A binder for this site has to cover hydrophobic side chains while satisfying the charged groups that lie among them. The target, a DUF1273 domain-containing protein from Rikenellaceae, presents both kinds of chemistry across helices, a strand and its C-terminal tail.

Target sequence: MWVVNVEKNITVAFTGHRNYNRSADAELRELLEALYADGYRRFLCGMAWGFDLAAAEAVVELRAEHSDVQLIAVEPFADFRKLFRGEDAERYERVKAAADKVVVVGERGDRMDYILRNDYLVANASAIVAWWNGTKHGGTAYTVKQARKAKILCYNLCDRELPLF

The starting design is a helical minibinder of 88 residues: GVRLSRALREDVELAAYLVDRSEALYALVLRRIERQTSPLTAAGRAQVYAALLEYGSGLVATPEGREQFEAHFRRKIAEYEAEARREQ

Computed backbone of the complex, before any changes:
Amino acid sequence: MWVVNVEKNITVAFTGHRNYNRSADAELRELLEALYADGYRRFLCGMAWGFDLAAAEAVVELRAEHSDVQLIAVEPFADFRKLFRGEDAERYERVKAAADKVVVVGERGDRMDYILRNDYLVANASAIVAWWNGTKHGGTAYTVKQARKAKILCYNLCDRELPLF
Amino acid sequence: GVRLSRALREDVELAAYLVDRSEALYALVLRRIERQTSPLTAAGRAQVYAALLEYGSGLVATPEGREQFEAHFRRKIAEYEAEARREQ
């Protein structure tokens, strides 16, 4: 177990599905403002397409109004850019250029690098903002499970089941 | 009793955690809980809020937070019970 970093207490990380449908953009903005009011300043993004890029874009908008906000790109490996095509590649490039810092976690170029990247997010944040549909498989499920085990705040923006009556 | 969905259980746990820690996040979670009850009749909403109160009040860390939490949920129960009587 690593010694807790003082900056962890002001750090939020994102996790969410690559098929994010923009349904939570308004709630995400409200949530980021509330987190900022609570003293959160550092925002870690795993840089995948879908929710990760949408969340990073929202952080850039937040930073335009609160200049002490930091966006930190956390990539699984150095050639991550090569996976992106078309509009996703353009969004990735803009977000990465806007990031205050880039961290590259792995060097393997395989599935383990994604796990290492996700572990880095949980280890370095005290709150997780998620867009998770409840599936048991995949990187989003893994990261939420690790966050819950670590007992850090986890706020899920994805649509929820209705009460049973 | 009323069976709470996983989403409602998670949100009321989060509300119970936040009532002592963050006014802004607590308010957001309370609004989200309210939205989740919107498909229900007034009587159904009162029942859900009663179940949320019972489930969540023991999770609140401080007496002051618990009082605030319970006051909110009791107010919602009363509001929807009165609305249910008007619908009859």

All structures and binding effects described here come from computation, not experiment. Each round makes its substitutions in the working design, the best variant so far, and is judged against it.

## Round 1: R6→L

Binder R6, in helix 1, has no stable contact with the target. What does R6→L do?

The substitution is predicted to be tolerated. Leucine finds no lasting partner either, which probably explains the indifference, and the working design keeps R6.

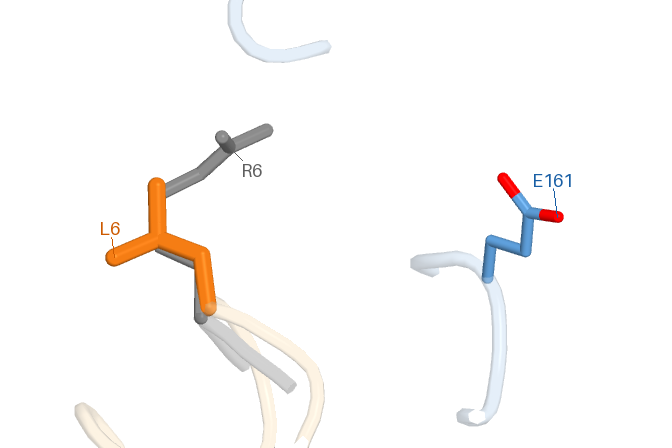
R6→L near target E161, with the old side chain in gray, the new one in orange and target residues in blue. The close-ups each come from a single predicted structure, whose polar contacts are dashed; the discussion ignores those that don't recur across predictions.

## Round 2: G44→Q

Binder G44, in helix 3, only grazes the target's last residue, F165. How does G44→Q fare?

Predicted affinity increases. Glutamine rests against F165, probably covering aromatic surface that glycine cannot reach. Q44 joins the working design.

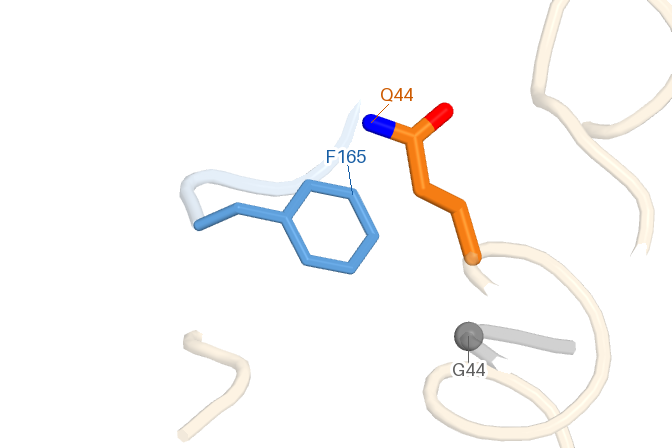
G44→Q beside target F165.

## Round 3: E10→Q + R35→A

Binder E10, in helix 1, forms a salt bridge with target R148, and binder R35, in helix 2, forms one with target E27. What follows from E10→Q + R35→A?

The variant is a far poorer predicted binder and is dropped. Q10 merely brushes target W132, R148 and N156, while A35 holds no contact. Losing the charge pairs is the likely cause, though their shares cannot be separated here.

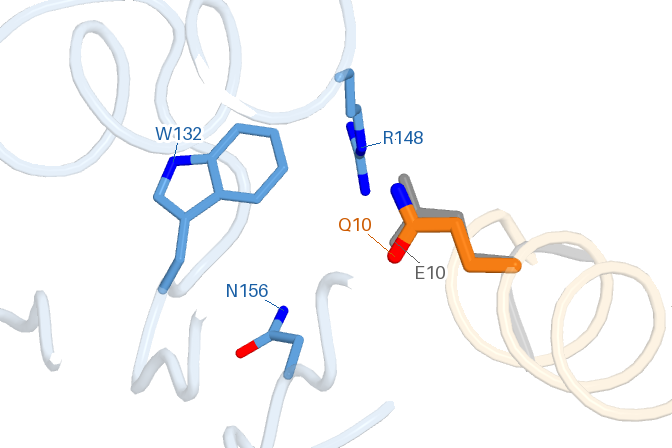
E10→Q with target W132, R148 and N156.

## Round 4: R3→P + L40→V

Two binder loop residues meet the target's tail: R3 shares a backbone hydrogen bond with L164, and L40 lies against L162, P163 and F165. Does R3→P + L40→V matter?

Predicted affinity stays about level, so neither substitution is kept. P3 loses the hydrogen bond, V40 contacts target L164 and F165, and binder R31 gains a salt bridge with target E30. The changes may be minor, or may cancel.

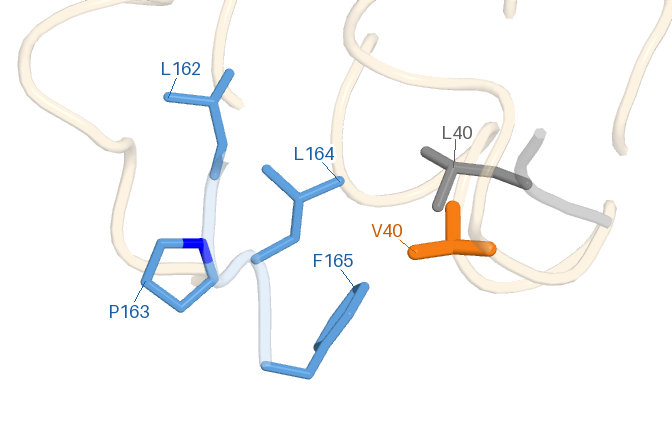
L40→V with target L162, P163, L164 and F165.

## Round 5: R35→N

Binder R35 pairs with the carboxylate of target E27. What happens with R35→N alone?

It is predicted to be damaging, and R35 stays. Asparagine, short and neutral, makes no stable contact, and a new bridge from binder R31 to target E30 apparently fails to compensate. The larger loss in round 3 suggests that binder E10 matters too, although position 35 carries a different replacement there.

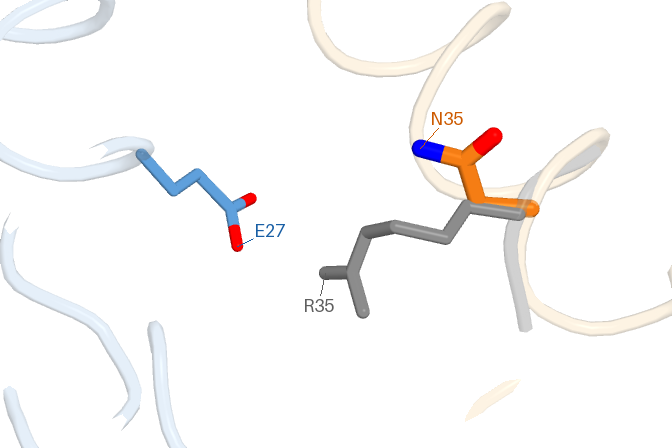
R35→N opposite target E27.

## Round 6: R32→M + R35→S

Binder R32 and R35, a turn apart in helix 2, both bridge to target E27. R32 also leans on target Y155 and L157 and hydrogen-bonds to the backbone of N156, L157 and C158. What is the effect of R32→M + R35→S?

The variant is expected to be a much weaker binder and is set aside. Its placement on the target is too uncertain for new contacts to be described. The two arginines plausibly help fix helix 2 in position.

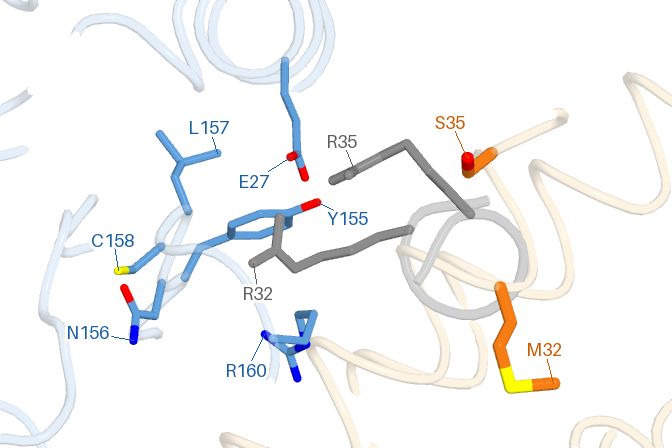
R32→M + R35→S, overlaid on the earlier design's pose, with target E27, Y155 to C158 and R160.

## Round 7: A24→S + L28→Y

In binder helix 2, A24 touches target A34, and L28 sits against target E30, L31 and Y155. Where does A24→S + L28→Y lead?

The result is a better predicted binder, and both substitutions are carried forward. S24 adds a hydrogen bond to the A34 backbone. Y28 hydrogen-bonds to target E27 and lies across E27, E30, L31 and A34, while binder R31 and R35 gain bridges to E30. A ring tipped with a hydroxyl may suit this partly hydrophobic, partly acidic patch, but neither substitution can be credited alone.

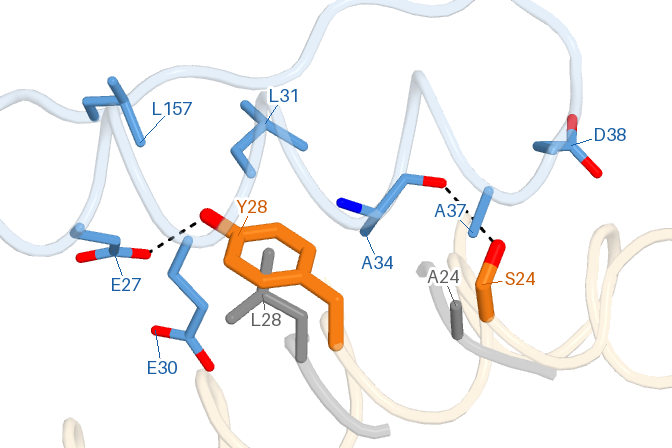
A24→S + L28→Y with target residues including E27, E30, L31 and A34.

## Round 8: S24→I + R32→Q

Binder S24 bonds to the backbone of target A34. Binder R32 bridges to target E27 and bonds to the N156 backbone, close to the like charge of target R160. What does S24→I + R32→Q bring?

Predicted affinity decreases sharply, and the pair is discarded. I24 touches target A34 and A37 without the hydrogen bond, and Q32 only rests on target Y155. Any relief from repulsion seems outweighed by lost polar bonds, though isoleucine may share the blame.

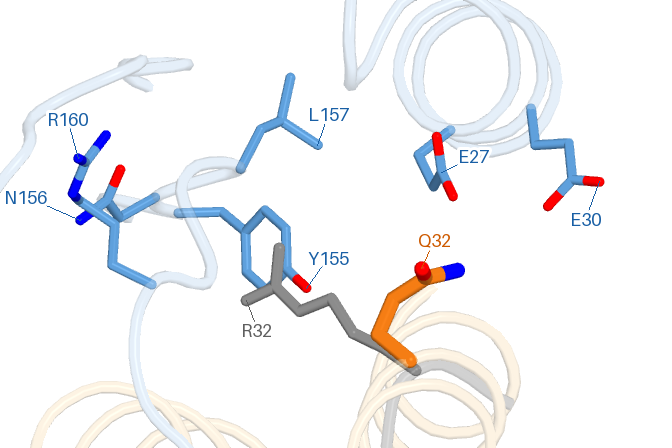
R32→Q with target residues including E27, Y155, N156 and R160.

## Round 9: L14→I + R32→N

Binder L14, in helix 1, covers target L153 and Y155, while binder R32 links target E27 and N156. How does L14→I + R32→N compare?

It is a poorer predicted binder, so the working design stands. I14 retains only Y155, to which binder N32 and D11 now hydrogen-bond. Binder positions 32 and 35 both lose their bridges to E27, a likely cost, although the effect of I14 is not isolated.

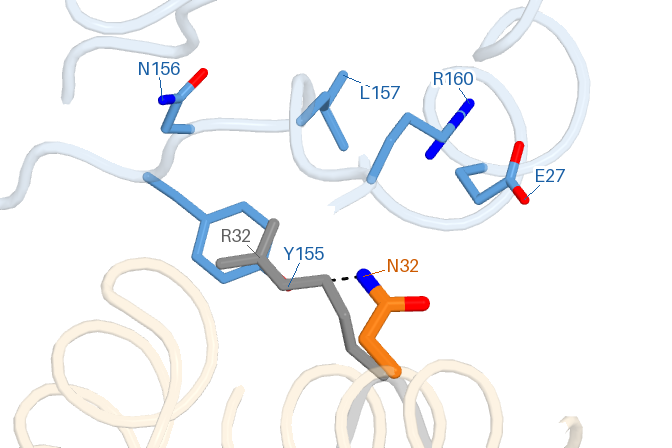
R32→N with target E27, Y155, N156, L157 and R160.

## Round 10: A7→G

Binder A7, in helix 1, touches target R160 and hydrogen-bonds to it through its own backbone. What comes of A7→G?

The variant is expected to be a stronger binder and becomes the working design. G7 keeps the hydrogen bond. Binder R32 gains one to the backbone of target C158, and binder Q36 bonds to target D159 and the R160 backbone. Removing the methyl group may let the tail settle more snugly.

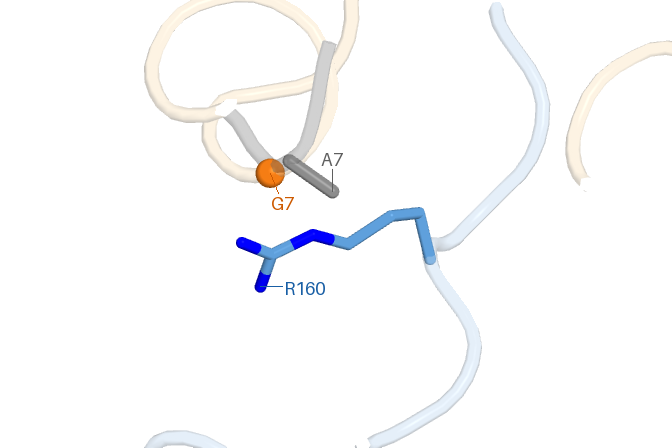
A7→G beside target R160.

## Round 11: G1→M + S24→P

Binder G1, at the N terminus, skims target L164 and F165, and binder S24 bonds to the backbone of target A34. Does G1→M + S24→P shift the balance?

The pair is predicted to be tolerated, with no clear gain, and is not adopted. M1 remains peripheral. P24 gives up the hydrogen bond but contacts target A34, A37 and D38. Proline often fits near the start of a helix, and its packing may offset the lost bond.

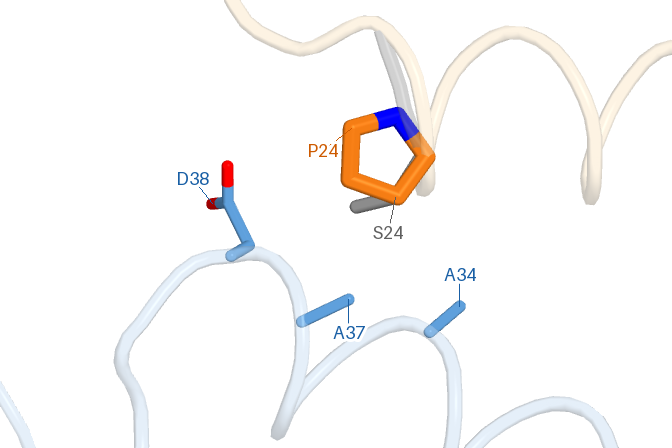
S24→P with target A34, A37 and D38.

## Round 12: Y28→R

Binder Y28 hydrogen-bonds to target E27 and spreads over E27, E30 and L31. How does this patch receive Y28→R?

The substitution is predicted to be very damaging, and Y28 remains. R28 bridges to E30 and touches target L31 and Y155, but the contacts with E27 go, and binder S24 loses its hold on target A34. An added charge pair apparently cannot replace the fit of a broad ring.

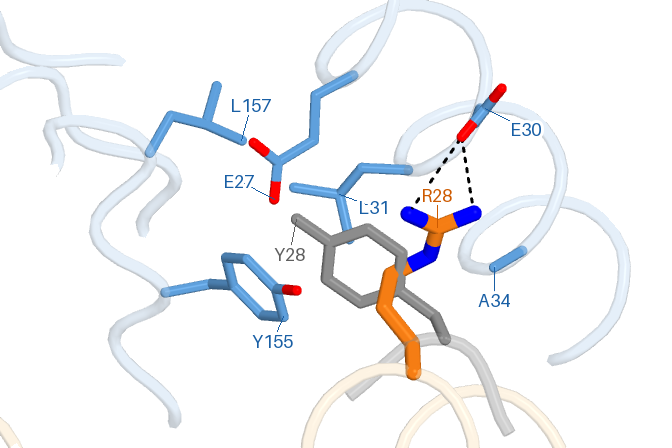
Y28→R with target residues including E27, E30, L31 and Y155.

## Round 13: G7→Y

Binder G7 meets target R160 through a backbone hydrogen bond. What changes with G7→Y?

Predicted affinity decreases, so glycine is retained. Y7 lies against target R160 and E161, but the backbone bond disappears, as do the bonds that binder R32 and Q36 gain in round 10. Bulk here probably displaces the tail.

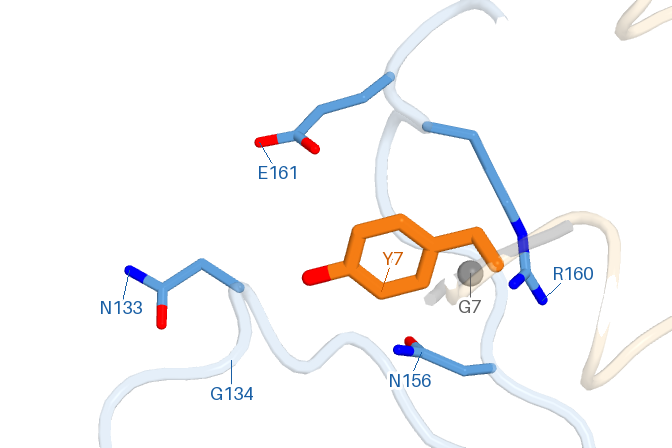
G7→Y with target N133, G134, N156, R160 and E161.

## Round 14: L18→M

Binder L18, in helix 1, makes only glancing contact with target L153 and Y155. What does L18→M offer?

The variant is an equally good predicted binder, or nearly so, and L18 stays. Methionine touches the same residues just as lightly, suggesting that neither side chain contributes much.

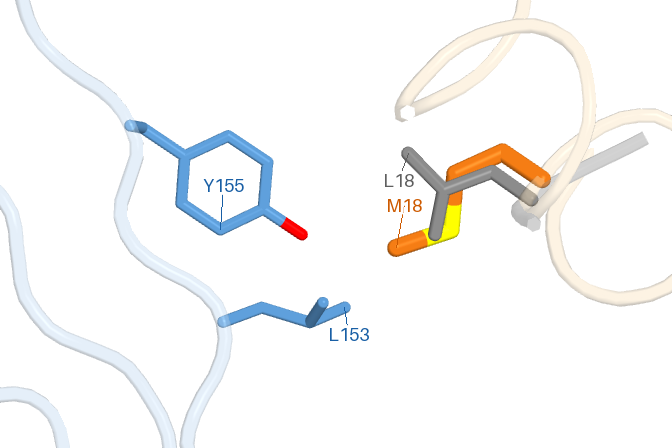
L18→M near target L153 and Y155.

## Round 15: Y28→W

Binder Y28 covers target E27, E30 and L31, with its hydroxyl bonded to E27. How does Y28→W perform?

Predicted affinity is essentially unchanged, and tyrosine is kept. W28 covers the same residues, bonds to the E27 backbone and also reaches target Y155 and L157, while binder R31 loses its bridge to E30. Together with round 12, this suggests that an aromatic ring matters more than the particular hydrogen bond.

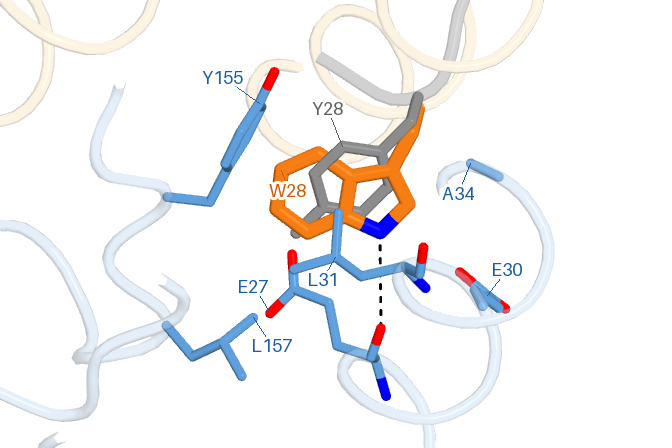
Y28→W with target residues including E27, E30, L31, Y155 and L157.

## What the target asks of a binder

The best design carries A7→G + A24→S + L28→Y + G44→Q. It is a far better predicted binder than the start, and its interface is modelled with confidence.

Final sequence: GVRLSRGLREDVELAAYLVDRSESLYAYVLRRIERQTSPLTAAQRAQVYAALLEYGSGLVATPEGREQFEAHFRRKIAEYEAEARREQ

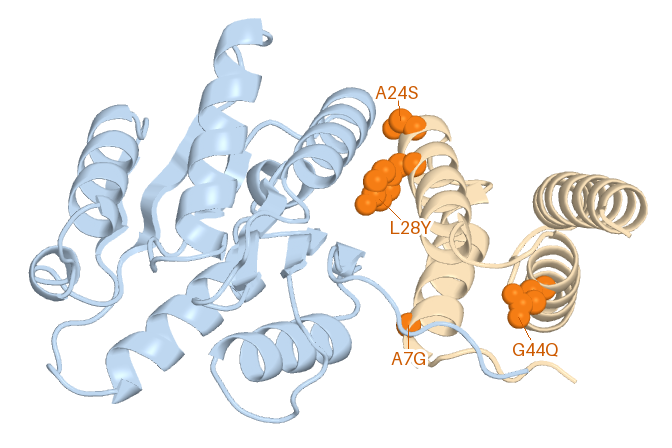
The final complex, with the target in pale blue, the binder in pale orange and side chains that differ from the start as orange spheres.

The predictions favor a binder whose helix 2 offers an aromatic ring, tyrosine or tryptophan, at position 28 and arginines at 32 and 35. These engage the patch around target E27 and E30, with R32 also bonding to the target backbone at N156 and C158. The case for R35 includes a single substitution, whereas that for R32 rests on paired ones, as does the case for an acidic binder residue at 10, facing target R148.

Along the target's tail, the predictions favor glycine at binder position 7, apparently for the room it leaves, and a side chain such as glutamine at 44 that reaches target F165. Binder L14, L25 and L40 supply hydrophobic contacts, though none is tested alone. Binder positions 1, 3, 6, 18, 24 and 40 each accept at least one replacement with little predicted effect.

The changes to avoid, by these predictions, are neutralizing the arginines at binder positions 32 and 35, trading the ring at 28 for arginine, and crowding position 7 with a bulky side chain.